Minibinder variants against an Actinomycetes DUF5946 family protein

The binder covered a mostly helical surface of its target, a DUF5946 family protein from Actinomycetes. Aromatic and aliphatic side chains lay among polar ones there, bordered by arginine-bearing loops. Nothing was measured at the bench, and every structure and outcome here came from computational prediction.

Target sequence: MRGSRSPARSAPVHARCAECGGALPATGDCWTRLHELLEIETRVLPALEPEAGMRAHFFAVATYQLQHPSRLTRETLDRLHAAVDEMTGPGAPPIAHLRREMGRFAAGSRKVTRSAPPTDRSHIDKRWPVSWSVTAQGVTERPESEYPDAVGRWAVATLADLRVALAATSR

Starting minibinder, 79 residues: GLERLERAIAEGAPAEELIDIWEELSEATVERIRSTKPTVEEKREAYQYLFDLSKLLSAAVPDIIDDYVIGYQFEIFFM

This is the structural model for those sequences.
Amino acid sequence: MRGSRSPARSAPVHARCAECGGALPATGDCWTRLHELLEIETRVLPALEPEAGMRAHFFAVATYQLQHPSRLTRETLDRLHAAVDEMTGPGAPPIAHLRREMGRFAAGSRKVTRSAPPTDRSHIDKRWPVSWSVTAQGVTERPESEYPDAVGRWAVATLADLRVALAATSR
Amino acid sequence: GLERLERAIAEGAPAEELIDIWEELSEATVERIRSTKPTVEEKREAYQYLFDLSKLLSAAVPDIIDDYVIGYQFEIFFM
Repeated sequence: MRGSRSPARSAPVHARCAECGGALPATGDCWTRLHELLEIETRVLPALEPEAGMRAHFFAVATYQLQHPSRLTRETLDRLHAAVDEMTGPGAPPIAHLRREMGRFAAGSRKVTRSAPPTDRSHIDKRWPVSWSVTAQGVTERPESEYPDAVGRWAVATLADLRVALAATSR
Repeated sequence: GLERLERAIAEGAPAEELIDIWEELSEATVERIRSTKPTVEEKREAYQYLFDLSKLLSAAVPDIIDDYVIGYQFEIFFM
């Protein structure tokens, strides 16, 4: 008996993120991947038109948060989902319109994320059983020159994955 | 800039105070960029400063919710 020594699949060598399923870096966690994206942004975004730069940044951060929902309130998660859907769809408004809605969450001491204490057990209730086709790791593997397009595609793929998962639970 | 947040961290300030300092410094930077028509290099310096602030806060407050607040504030104030 010999056959294949292992499945042809890409078995992970390192641990995977419990929320998004992406391979963790050798040191750190999936938050480390987000910081890699933000560092790329310091090199790429300043040369973009302001609208394009802000849109790319929004997609990176919002999509990351959608894939790591356990620490968010349900309200924040729902609003992020709706915002990403609006910004990827036909007739997407200028980013300034989105900022006005998000500003209601950031004003003063009433930020939505601050209304849920860091140790709130709601982590379990917010976890989506979604299999993500693209993760932050996949975005970091693209050339920096493709960054705006890469985060946009990441957002679109995330919405498609959510739609599949939500349809499966609503039937 | 960073020195104010670094000092508060060294003095053991509570997470809520550190987040408030981070927000104040970040908002001031975004407002300056928004109001001055900066060169690409000035924007790069501002982006780097905001990135450094976020890393500093993230290391001092290891709560993931606080990390999302930092990321969200970064996005909100880049206009």

At the start, the binder's third helix lay against target residues including W31, H35, T42 and P46. The loop after it reached target R71 and T113, and the fourth helix met target M54 and H57. Each design was made from, and compared with, the best one up to that point, called the working design.

1. F77Y was expected to give a stronger binder and became the working design. In the binder's fourth helix, F77 had made no consistent contact, whereas the tyrosine rested against target H57. The binder also shifted, gaining a hydrogen bond from its Q48 to target T42 and losing the salt bridge from its D63 to target R71. A ring with a polar tip may have suited this partly polar surface better.

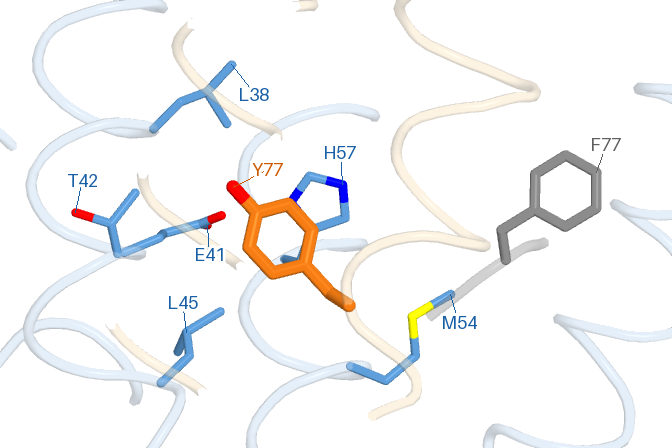
F77Y near target E41, L45 and H57, with the old binder laid onto the new pose, the old side chain gray, the new one orange and target residues blue. In every panel, a dashed line is a polar contact in that particular model; only those that persist from model to model count as bonds in the text.

2. With R44M/Y77F, a far weaker binder was expected, and the pair was dropped. Binder R44, in the third helix, had touched target P46 and hydrogen-bonded to the backbone of target R43, while binder Y77 had met target H57. The new design could not be placed reliably on the target, so there were no contacts to explain the decline or divide it between the mutations.

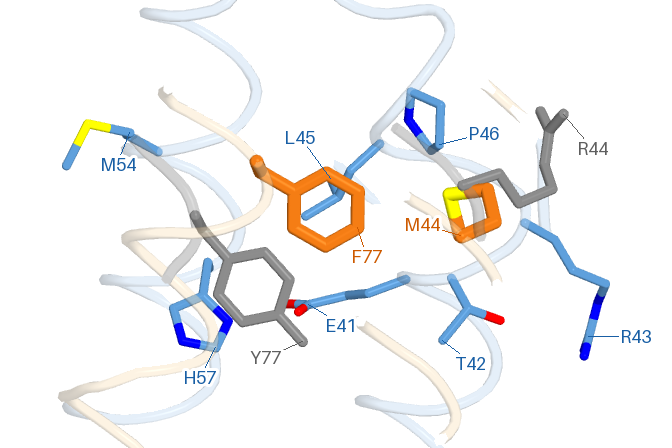
R44M/Y77F with target R43, P46 and H57.

3. Y47A/F78S was expected to be a far stronger binder and was carried forward. In the third helix, Y47 had lain against target T42, L45 and P46, while alanine touched only T42. In the fourth, F78 had contacted target M54 and R99, while serine kept only M54. The binder moved, bringing its E16 into salt bridges with target R110 and R114, and its I19 against R110. Removing bulk plausibly let it settle more favorably, though neither mutation was tested alone.

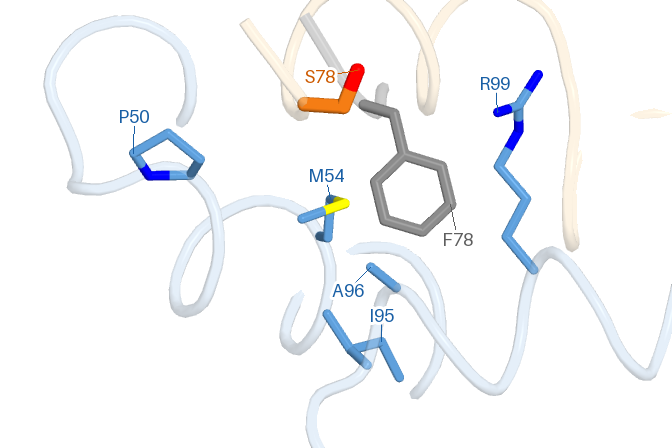
F78S with target P50, M54 and R99.

4. A weaker binder was expected from R44Q/Y77R, which was set aside. Glutamine preserved the contacts with target P46 and the R43 backbone. Binder Y77 had by now nestled among target E41, L45, P46, G53 and H57, but arginine reached only L45. Losing the ring's broad packing seemed the likelier cause, although the mutations came together.

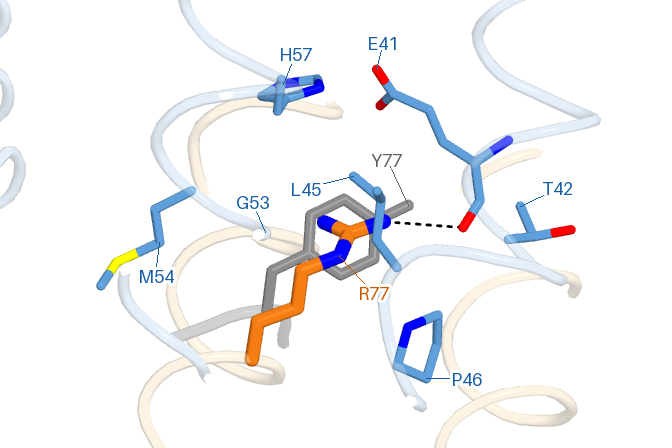
Y77R with target E41, L45, P46 and H57.

5. D66Q/V69L, in the binder's loop, left expected strength about the same and was not kept. D66 had hydrogen-bonded to target Q65 and the T113 backbone, while glutamine leaned on target V112. Leucine retained valine's contacts with target F58 and V61, adding A62, M102 and a backbone hydrogen bond to H57. Gains and losses may have offset each other.

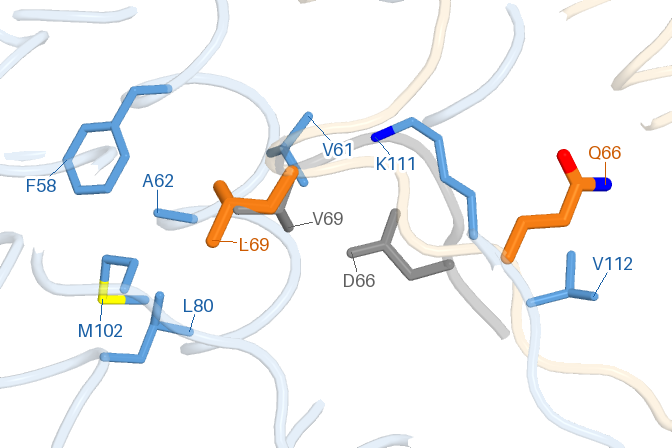
D66Q/V69L with target F58, V61, M102 and V112.

6. E16R/K43H was expected to make a much weaker binder, so the working design stood. In the second helix, E16 had paired with target R110 and R114, whereas arginine found no lasting partner. In the third, histidine still touched target P46 but lacked lysine's hydrogen bond to its backbone. Binder I19 and D20 also lost target R110. Repulsion between arginines was a plausible cause, though E16R was not isolated.

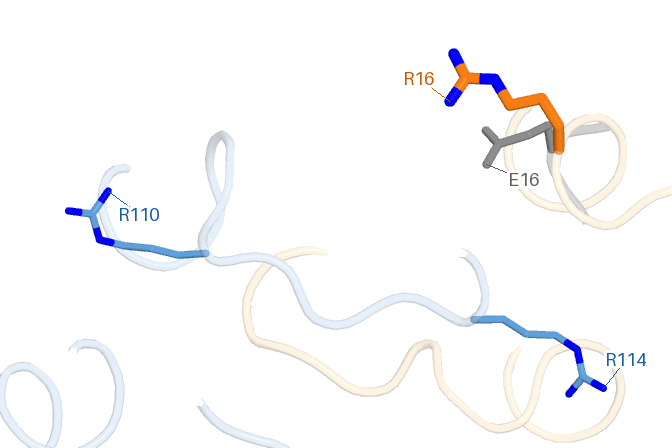
E16R with target R110 and R114.

7. For F74D, the expectation was a comparable binder, and phenylalanine stayed. This fourth-helix ring had contacted target M54, H57, I95 and R99. Aspartate kept H57 and R99 and formed a salt bridge with the latter, which perhaps compensated for the lost hydrophobic packing.

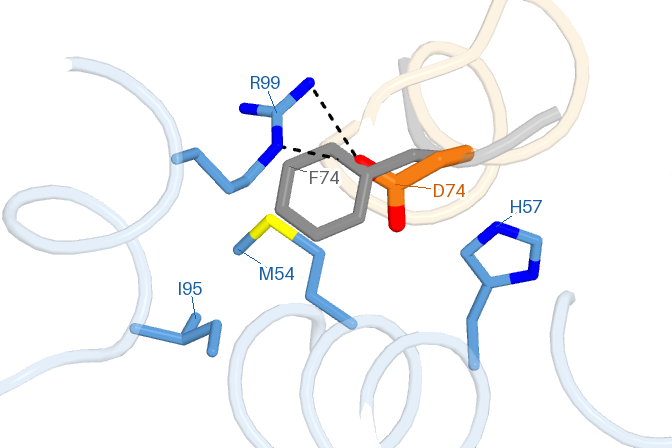
F74D with target M54, H57, I95 and R99.

8. D66E/F74Y was expected to be neither stronger nor weaker and was not adopted. The longer glutamate gave up the hydrogen bonds to target Q65 and T113 and only grazed the surface. Tyrosine preserved the ring contacts with target M54, H57 and R99, but not I95. The contacts did not explain why these losses cost so little.

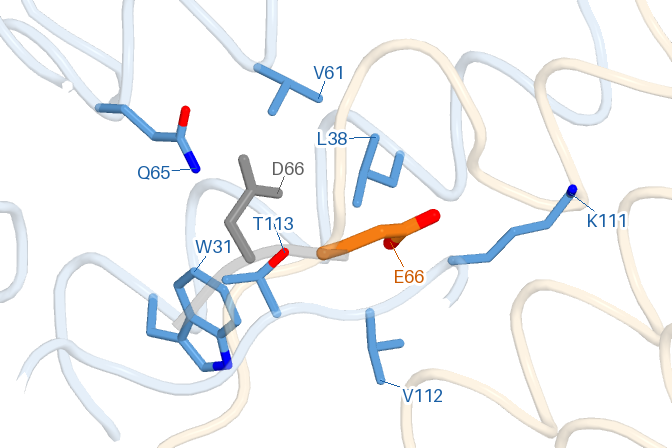
D66E with target Q65, K111 and T113.

9. Y68W gave a binder of similar expected strength, leaving the working design in place. This loop tyrosine had sat against target W31, H35, L38 and V61, with hydrogen bonds to H35 and, through its backbone, H57. Tryptophan instead lay against target A106, K111 and V112, so the larger ring may have traded one useful patch for another.

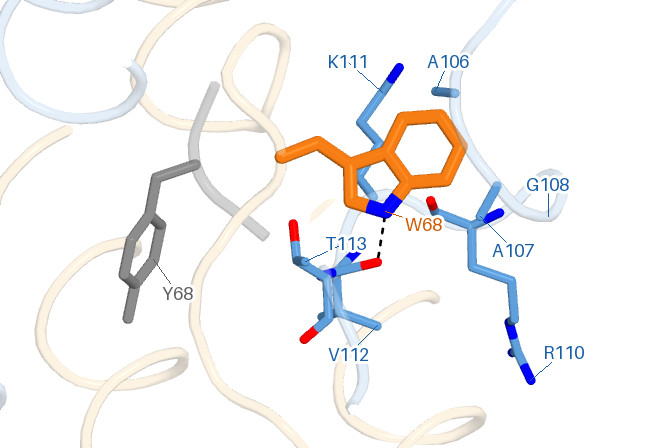
Y68W with target A106, K111 and V112.

10. Little change in strength was expected from I65P/D67E, and it was left behind. Binder I65 had contacted target R71, L72 and T113 through S115, with a backbone hydrogen bond to T113, and binder D67 had touched target V112. Neither new loop residue held a steady contact. The binder shifted and lost its E16 salt bridges, but its S58 hydrogen-bonded to target H35 and its D66 paired with target R71, possibly making up the difference.

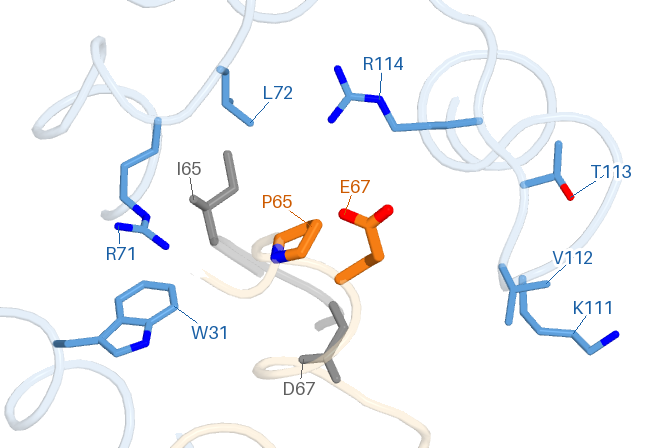
I65P/D67E with target R71, V112 and T113.

11. V69I was expected to bind about as well as the working design, which kept valine. That loop residue had touched target F58 and V61, while isoleucine touched only V61. The extra carbon apparently offered nothing useful to this hydrophobic patch.

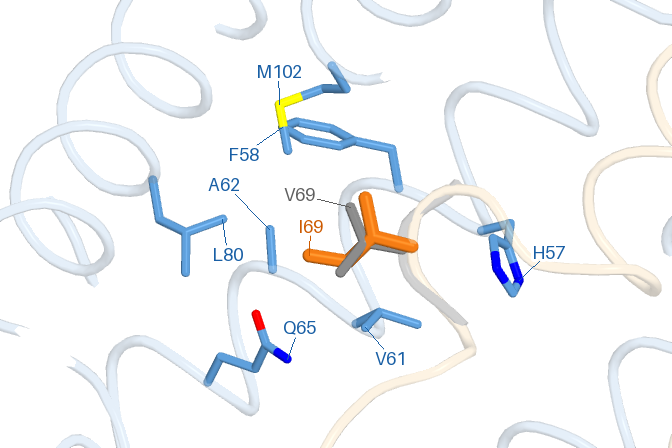
V69I with target F58 and V61.

12. With E23L/D67N, expected strength was essentially unchanged, and neither mutation was retained. In the second helix, leucine exchanged glutamate's salt bridge to target R110 for contact with target G108. In the loop, asparagine lost target V112 and merely brushed K111 and T113. Binder E16 and D20 also lost their bridges to R110, suggesting that pairing with this arginine was dispensable.

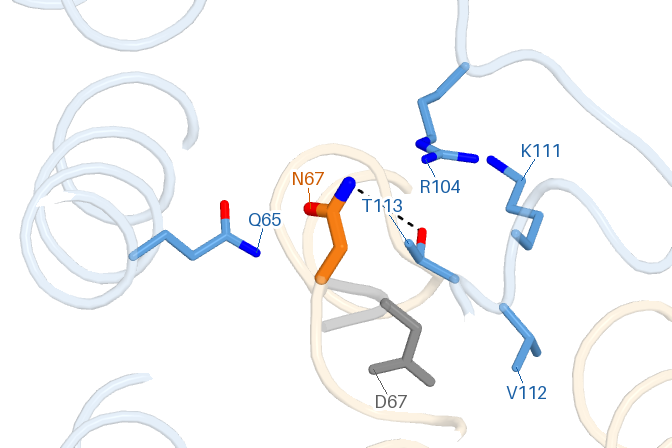
D67N with target K111, V112 and T113.

13. F74Y alone was expected to be an equivalent binder and was not taken forward. As in design 8, tyrosine contacted target M54, H57 and R99 but not I95. The site seemed to accept a hydroxyl without rewarding it.

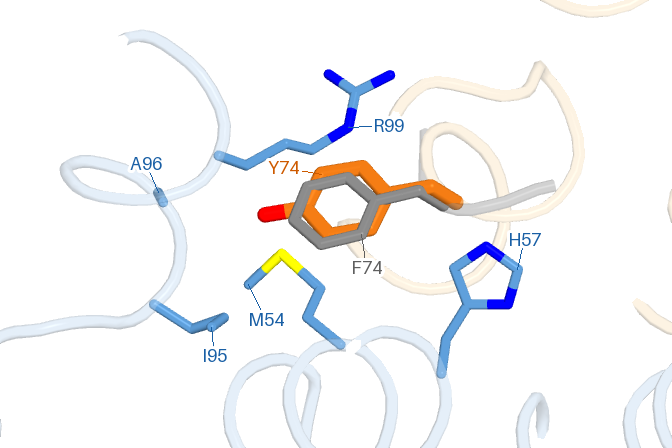
F74Y with target M54, H57, I95 and R99.

14. R44V came out about level in expected strength, so arginine remained. Valine still rested on target P46, but its side chain could not hydrogen-bond to the backbone of target R43. That bond appeared unnecessary in this design.

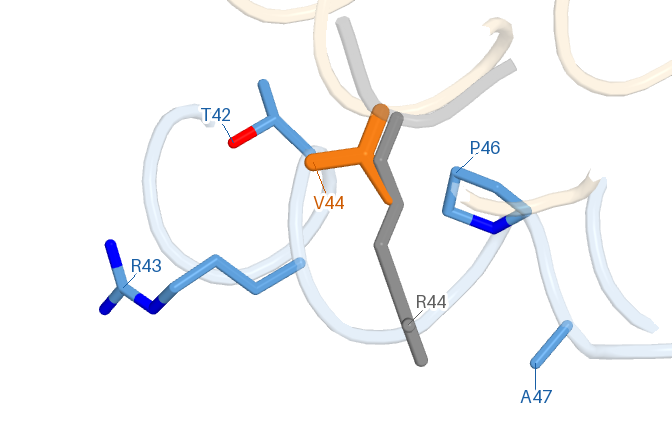
R44V with target R43 and P46.

15. A47Q was expected to yield a weaker binder, and alanine was retained. Both residues touched target T42, but binder Q48 lost its hydrogen bond to target E39, and binder Q73 lost one to the backbone of target L38. Although other hydrogen bonds appeared, the longer side chain may have disturbed how the third helix sat, consistent with design 3.

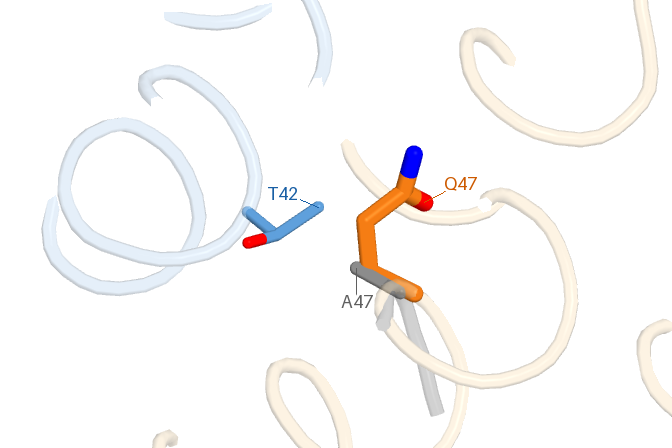
A47Q with target T42.

The best overall was design 3, carrying Y47A/F77Y/F78S. It was expected to be a far stronger binder than the start, and its interface was predicted with confidence.

Final sequence: GLERLERAIAEGAPAEELIDIWEELSEATVERIRSTKPTVEEKREAAQYLFDLSKLLSAAVPDIIDDYVIGYQFEIYSM

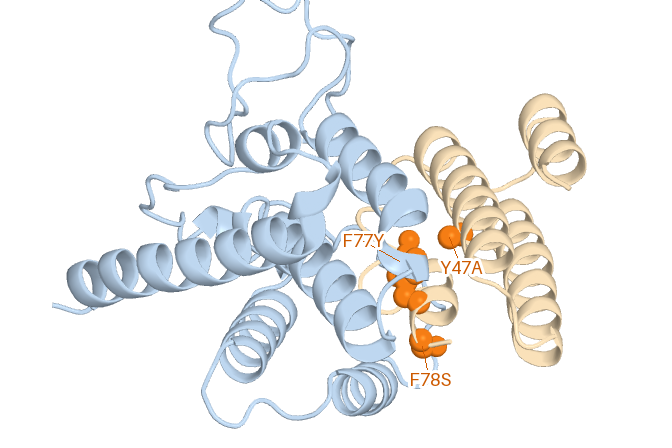
The final complex, with the target pale blue, the binder pale orange and side chains that differ from the start as orange spheres.

For this target, the predictions favored a small side chain at binder position 47, facing target T42, and tyrosine at 77, beside target L45 and H57. Serine at 78 was favored together with alanine at 47, though its own contribution was unresolved. Glutamate at binder position 16 complemented target R110 and R114, but those salt bridges could be traded for other contacts.

Binder F51 against target H35 and L38 also formed part of the interface but was never varied. The loop at binder positions 65 to 69 made broad contact yet tolerated substitution, with aliphatic residues fitting at 69. Binder position 74 accepted a ring or an aspartate near target R99, and 44 accepted valine. The predictions argued against bulk at 47 and, on the evidence of paired mutations, against arginine at 16 or 77 and methionine at 44 combined with phenylalanine at 77.